An antibody Fv against a TUDOR domain protein

An aspartate on a target loop, with several heavy-chain side chains gathered around it, is the landmark of this site. The target is the hypervirulence associated protein TUDOR domain-containing protein, possibly just one domain of it. Every structure and outcome here is computed, and no affinity is measured.

Target: MSQQSQPELQEGEKVAWKFGAGKAVGHVDHKLTEPTKVGSRTYKASEENPKYLVQSDKSGGKAAHNPDKLEKLED

Starting Fv: VH: EVQLVESGAEVKKPGSSVKVSCKASGGTLDDYYVSWVRQAPGQGLEWMGGILPLYGRTNYAQKFQGRVTITADRSTSTVYMELSGLRSEDTAVYYCARADLKSSSPSLDLWGRGTLVTVSS VL: QSVLTQPPSASGTPGQRVTISCSGSSSISSGRNIYWYQQLPGTAPKLLIYRNDKRPSGVPDRFSGSKSGTSASLAISGLRSEDEADYYCATGGFPGRPPVFGGGTKLTVL

Backbone model:
């Protein structure tokens, strides 16, 4: 087992990610482990390369991101 | 201590509308997702919709789409739910409940006491 | 759409341990959290268990939750007459995942 740099994200966890010139803040919807269509886009997630579906609190927009693109925010 | 204070019970005629309020006493709603959940007599809990008051962003259950409108007044820390085209099947207790979005584990951790709406001719 | 299935009723006598099941194929899949709500007669629901097995402050430790695969369970040990209530399992409750409630279980304390 390789040493992970971050704990696995949980449903409902508060996260931030890069969006445009700034950052979006939102919550994890769930982990994706298979190719998943969100709106018109298909995200190529797998068990080996999982992604997390997130939703922006401000806009309500959903997108999937690799774990290393998500910053877990403290309470 | 923060409480969610709902407006009083209402008796309504079929075809009319009702607007129920939910006020956060001793706090703000800016960091919360506020849901409306109803419970008909002898029945289970049914989510109707919710709002992020900070952004005015709403979500509605498909069953209620077109009949329910949820709004917020941030200056008074109050959320409103308006249900139109009332039928006898809409007789229920209407709860507001909130989830704290600052939490890493949001859940409906605070509920109003509920507002009984009776629809009868 | 996801469905959370609970037995409609359960019963026990004071001092016993009672479990209430909650099952569903898609709503309880890996990575989804289960919540439990207690509704005492004539009152609003109250959060009893969050994130599968965690208790909010003020909830006695005789209430416990667990999740395995597509099943979740609420256990009540040392059953008391004041535990007579309706119990709901649920998923969600935040903007991306609106609440989905199970049908509820009426617990009778004999």
């Amino acid at each position: 087992m390789s040493q992970q740099s971050q704990p696995e994200l949980q449903e409902g966890e508060k996260v931030a990610w890069k969006f445009g010139a700034g950052k979006a803040v939102g919550h994890v919807d769930h982990k994706l482990t298979e190719p998943t269509k969100v709106g018109s886009r298909t995200y190529k997630a797998s068990e080996e390369n999982p992604k997390y579906l997130v939703q922006s609190d401000k806009s309500g927009g959903k997108a999937a991101h690799n774990p290393d693109k998500l910053e877990k925010l403290e309470d | 201590e923060v409480q969610l204070v709902e407006s009083g019970a209402e008796v309504k005629k079929p075809g009319s509308s009702v607007k129920v309020s939910c006020k956060a006493s001793g706090g703000t709603l800016d960091d919360y997702y506020v849901s409306w959940v109803r419970q008909a007599p002898g029945q289970g809990l049914e989510w109707m919709g919710g709002i992020l008051p900070l952004y005015g962003r709403t979500n509605y259950a498909q069953k209620f789409q077109g009949r329910v409108t949820i709004t917020a007044d941030r200056s008074t820390s109050t959320v409103y739910m308006e249900l139109s085209g009332l039928r006898s099947e809409d007789t229920a207790v209407y709860y507001c409940a909130r989830a704290d979005l600052k939490s890493s584990s949001p859940s409906l951790d605070l509920w109003g006491r509920g507002t009984l709406v009776t629809v009868s001719s | 759409q996801s469905v959370l299935t609970q037995p409609p009723s359960a019963s026990g006598t004071p001092g016993q341990r009672v479990t209430i099941s909650c099952s569903g194929s898609s709503s309880i899949s890996s990575g989804r959290n289960i919540y439990w709500y207690q509704q005492l007669p004539g009152t609003a629901p109250k959060l009893l268990i969050y994130r599968n097995d965690k208790r909010p402050s003020g909830v006695p430790d005789r209430f416990s939750g667990s999740k395995s695969g597509t099943s979740a369970s609420l256990a009540i040990s040392g059953l008391r007459s004041e535990d007579e209530a309706d119990y709901y399992c649920a998923t969600g409750g935040f903007p991306g995942r609106p609440p989905v409630f199970g049908g509820g279980t009426k617990l009778t304390v004999l």

Numbering runs sequentially along each chain. The starting design is the first running best.

Q: Is predicted binding preserved with heavy-chain R57->Y / light-chain N33->K / G96->N?

A: No, it is greatly reduced. Heavy-chain R57, in CDR-H2, originally hydrogen-bonds to the backbone of target S56 and D57. Light-chain N33 bonds to target E11, and the light-chain G96 backbone to target Q55. The variant has no reliable pose, so the fault cannot be located.

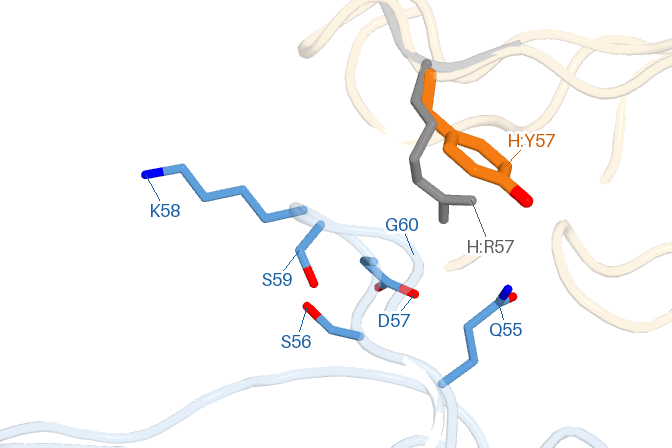
Heavy-chain R57->Y overlaid on the earlier pose near target Q55 to G60, with the old side chain gray, the new one orange and the target blue. In every panel, a dashed line is a polar contact in that particular model; some don't hold up in repeat predictions, and the text doesn't count them.

Q: Keep, cut or indifferent on heavy-chain R57->L / light-chain G96->N?

A: Cut; predicted binding worsens sharply, and the pose is uncertain. Leucine cannot supply arginine's side-chain hydrogen bonds, while asparagine may restrict a CDR-L3 turn that glycine allows. Either could be responsible.

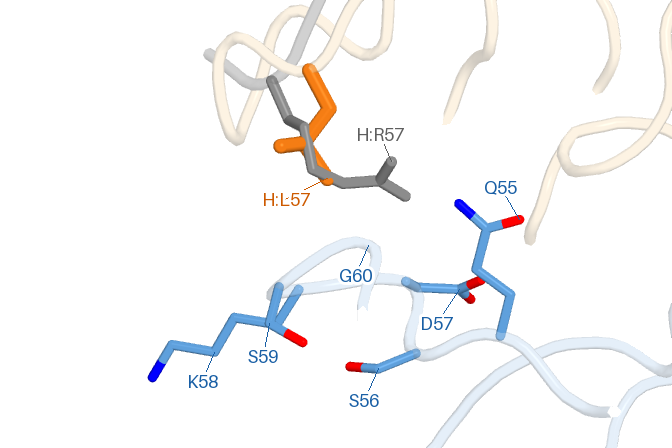
Heavy-chain R57->L beside target Q55 to G60.

Q: Would heavy-chain K102->R / light-chain F94->I make a stronger or weaker binder?

A: Neither; it is predicted to be comparable, and the running best stays. Heavy-chain 102, in CDR-H3, only grazes the target with either residue. In CDR-L3, isoleucine gives up phenylalanine's packing on target E11 and G12, but a new salt bridge from light-chain R97 to target E11 may compensate.

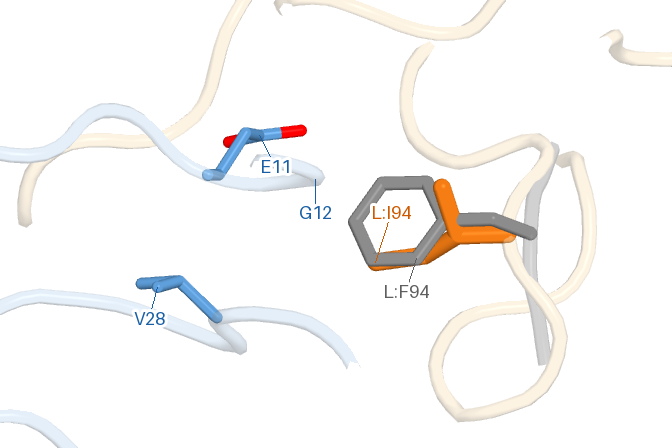
Light-chain F94->I with target E11, G12 and V28.

Q: Could you check whether heavy-chain S104->T / P106->Q / light-chain F94->M gives the target a stronger partner?

A: No, an equivalent one in the model, and it is not kept. In CDR-H3, T104 trades a backbone bond to target D75 for packing on E13, and Q106 adds a bond to the target G12 backbone. Flexible light-chain M94 still covers target E11 and G12, but light-chain G96 releases target Q55. Gains and losses seem to cancel.

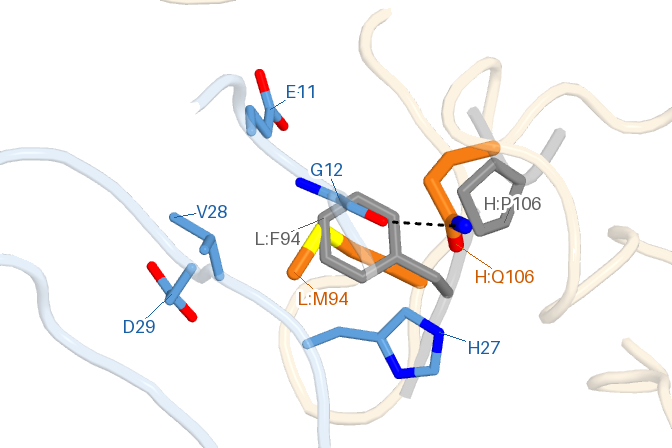
Light-chain F94->M and heavy-chain P106->Q near target E11, G12 and D29.

Q: Does heavy-chain R57->K / K102->H / light-chain R32->K damage binding?

A: It does; predicted binding suffers badly, with no dependable pose. Heavy-chain K102 and light-chain R32 scarcely touch the target beforehand, so suspicion falls on heavy-chain 57. Lysine keeps the charge but lacks arginine's broad, flat hydrogen-bonding group.

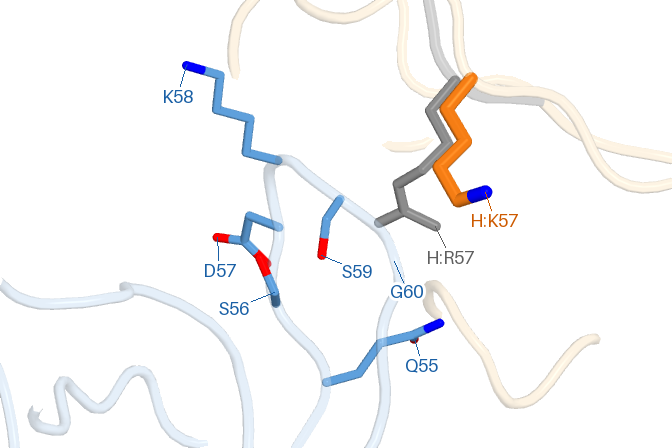
Heavy-chain R57->K beside target Q55 to G60.

Q: Is binding preserved with heavy-chain L52->I / light-chain P95->I?

A: Preserved and improved, by prediction, making this the running best. Heavy-chain I52 rests against target D57 as leucine does. Light-chain I95 lies on target H27, whereas proline only brushes Q55, and the heavy-chain S103 backbone gains a bond to H27. Better coverage of that histidine may help, though neither substitution is tested alone.

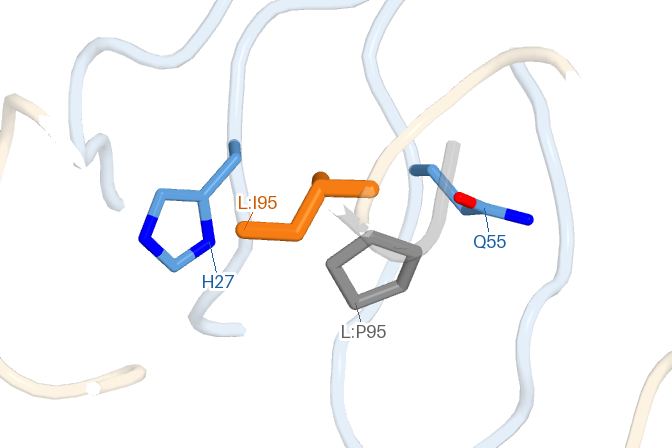
Light-chain P95->I with target H27 and Q55.

Q: What is the call on heavy-chain L101->N / S103->R / light-chain G93->A?

A: Keep; predicted binding improves, and this becomes the running best. Heavy-chain 101 exchanges a backbone bond to target H27 for one to K14, and its new amide bonds to target D57, as leucine's side chain cannot. Heavy-chain R103 retains the backbone bond to target H27 and adds a salt bridge to E74. Heavy-chain S104 and S105 gain bonds to the backbone of target K14 and G12.

Light-chain A93 makes no lasting contact, and light-chain I95 leaves target H27. A more polar CDR-H3 plausibly suits this charged surface, but the credit cannot be divided.

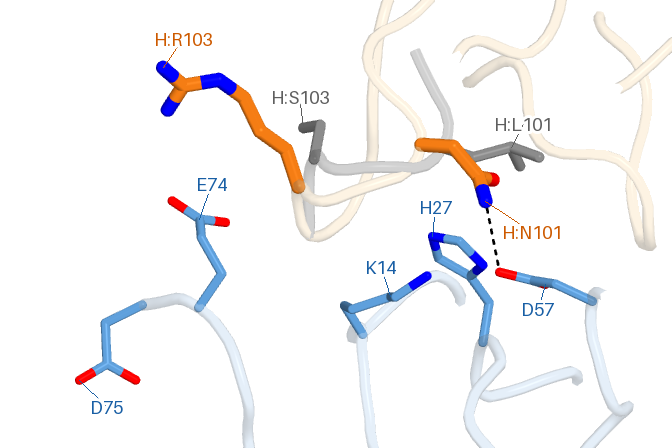
Heavy-chain S103->R and L101->N with target K14, H27, D57 and E74.

Q: Stronger or weaker with heavy-chain N101->L / S105->T / light-chain R97->T?

A: Much weaker, the model predicts. Heavy-chain L101 leans on target H27 but forfeits the bonds to K14 and D57, and T105 loses serine's bonds to the target E11 and G12 backbone. Light-chain T97 hydrogen-bonds to target D29 but, being neutral, cannot replace arginine's salt bridges to E11 and D29.

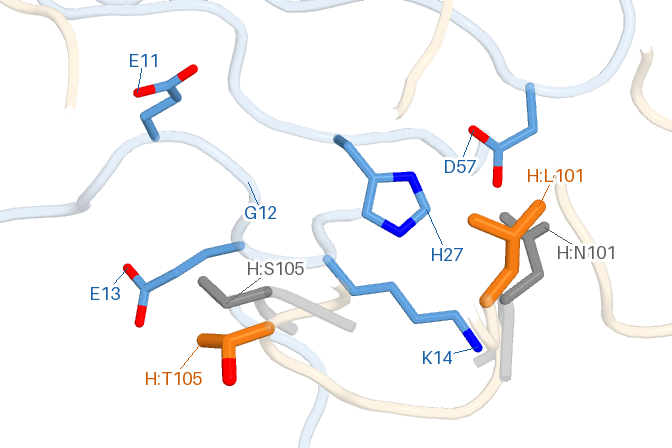
Heavy-chain N101->L and S105->T with target E11, G12, K14, H27 and D57.

Q: Does light-chain G31->A / R32->S give the target a stronger partner?

A: No, a far weaker one in prediction. In CDR-L1, position 31 stays peripheral, but R32 forms a salt bridge with target E11 in the running best, which short, neutral serine cannot. Heavy-chain N101 and R103 also lose hydrogen bonds, suggesting a wider shift.

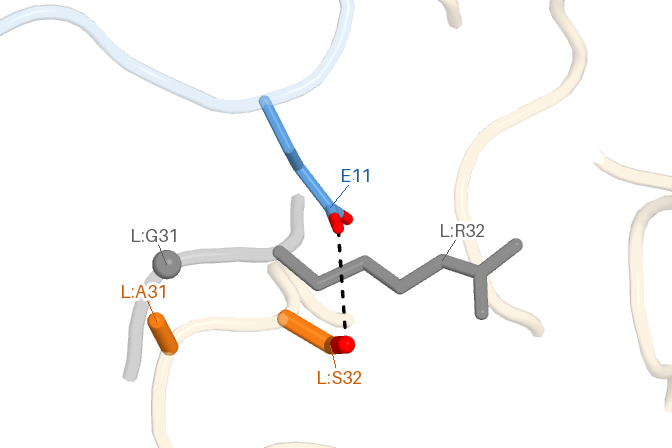
Light-chain R32->S and G31->A beside target E11.

Q: Is binding damaged by heavy-chain Y55->F / light-chain I95->N?

A: Yes, predicted binding suffers greatly. Heavy-chain F55 packs on target D57 and K58 just as tyrosine does. Light-chain N95 now bonds to target D57, while heavy-chain N101 loses that partner and heavy-chain R57 releases target S56. The asparagines may compete, though the missing tyrosine hydroxyl could also matter.

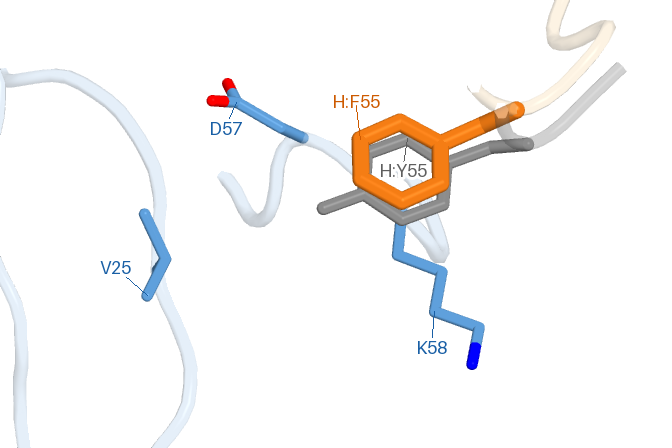
Heavy-chain Y55->F with target V25, D57 and K58.

Q: Is binding preserved with light-chain F94->R / I95->P?

A: No, it is predicted to fall steeply, and no trustworthy pose emerges. Light-chain F94 covers target G12 and H27 in the running best, while I95 only skims D57. Since isoleucine and methionine are tolerated at 94 and proline is the original 95, burying arginine's charge is the likelier problem.

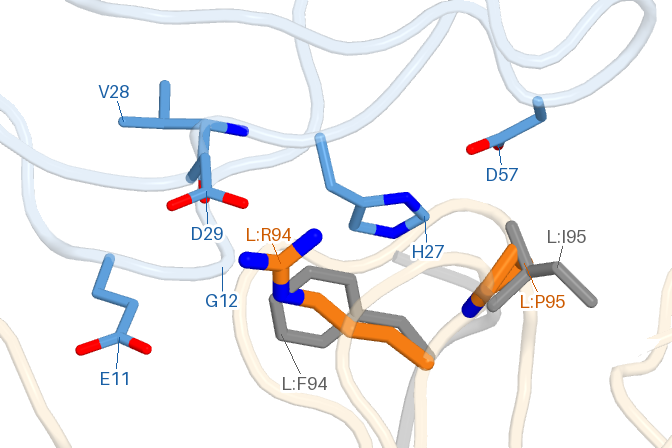
Light-chain F94->R and I95->P overlaid on the earlier pose near target G12, H27 and D57.

Q: Keep, cut or indifferent on heavy-chain R57->N / N101->L?

A: Cut; modelled binding is far worse. The shorter heavy-chain N57 bonds to the target K58 backbone instead of S56 and D57, and no longer packs on G60. Heavy-chain L101 returns to target H27. Both positions thus let go of target D57, which may explain the drop.

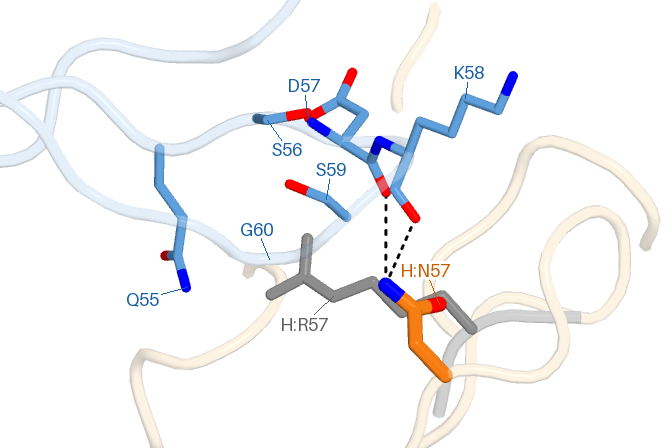
Heavy-chain R57->N beside target Q55 to G60.

Q: Would heavy-chain S104->H / light-chain G31->R bind more strongly or more weakly?

A: Far more weakly, by prediction, and without a credible pose. Heavy-chain S104 fits against target E13 and bonds to K14 and E74, where a ring may be too bulky. Light-chain G31 hardly meets the target, but arginine could distort its loop.

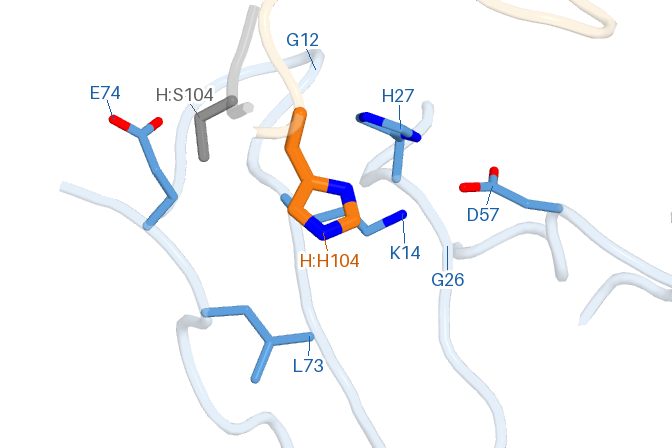
Heavy-chain S104->H overlaid on the earlier pose near target K14, H27 and E74.

Q: Could heavy-chain R57->N / light-chain R32->F give the target a stronger partner?

A: No, a much weaker one is predicted. Heavy-chain N57 reaches the backbone of target D57 and K58 but misses S56 and G60. Light-chain F32 settles on target H30, abandoning the E11 salt bridge. These new contacts apparently cannot replace the arginines on this acidic surface.

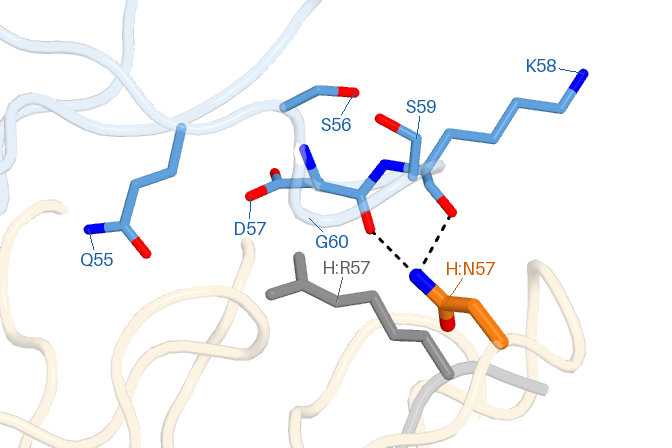
Heavy-chain R57->N beside target Q55 to G60.

Q: Does heavy-chain R57->Q / R103->N harm binding?

A: It does, severely in the model. Heavy-chain Q57 bonds only to the target G60 backbone, and N103 loses arginine's hold on target H27 and E74. Heavy-chain N101 and S105 shed backbone bonds too, so CDR-H3 seems to loosen.

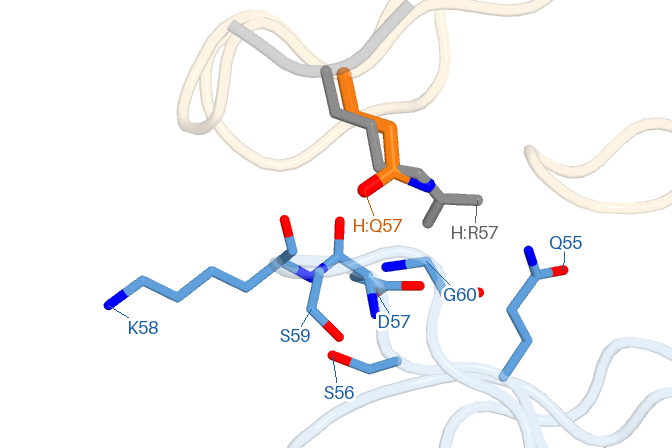
Heavy-chain R57->Q beside target Q55 to G60.

Q: Is binding preserved with heavy-chain K102->R / light-chain I95->P?

A: Preserved and improved, the model predicts, and both are carried forward. Both positions only brush the target before and after, while light-chain R97 gains a bond to the target D29 backbone. Proline may stiffen CDR-L3, but the contacts do little to explain the gain.

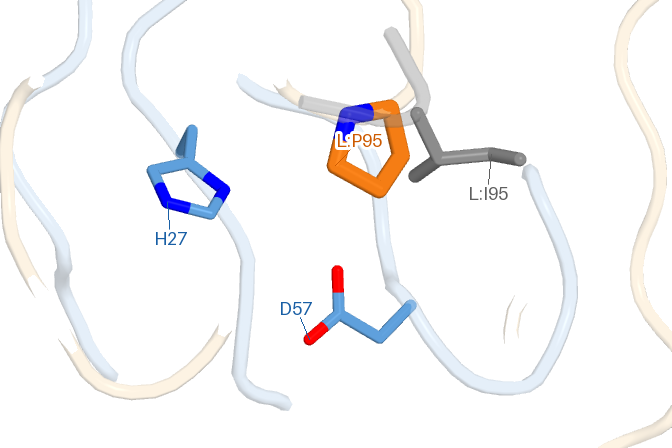
Light-chain I95->P with target H27 and D57.

That last round gives the overall best, predicted to bind far better than the start, with a moderately confident interface. It carries heavy-chain L52->I / L101->N / K102->R / S103->R / light-chain G93->A, with light-chain P95 restored.

Final Fv: VH: EVQLVESGAEVKKPGSSVKVSCKASGGTLDDYYVSWVRQAPGQGLEWMGGIIPLYGRTNYAQKFQGRVTITADRSTSTVYMELSGLRSEDTAVYYCARADNRRSSPSLDLWGRGTLVTVSS VL: QSVLTQPPSASGTPGQRVTISCSGSSSISSGRNIYWYQQLPGTAPKLLIYRNDKRPSGVPDRFSGSKSGTSASLAISGLRSEDEADYYCATGAFPGRPPVFGGGTKLTVL

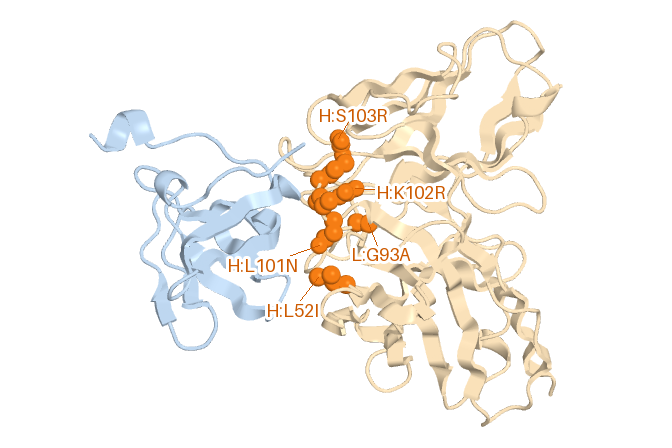
The final complex, with the target pale blue, the binder pale orange and side chains that differ from the start as orange spheres.

Because substitutions always come in groups, single-position lessons are inferences. Around target D57, the predictions favor heavy-chain R57 for backbone bonding, I52 and Y55 for packing, and N101 as a polar partner. Along target E11 to K14, they favor small heavy-chain serines at 104 and 105. Heavy-chain R103 completes that loop, bonding to target H27 through its backbone and finally resting on D75.

On the light chain, they favor R32 and R97 against acidic target E11 and D29, a hydrophobic residue at 94 over target G12, and G96 beside target Q55. They argue against replacing heavy-chain R57, even with lysine, neutralizing the arginines that face acids, adding bulk at heavy-chain 104, or placing a charge at light-chain 94.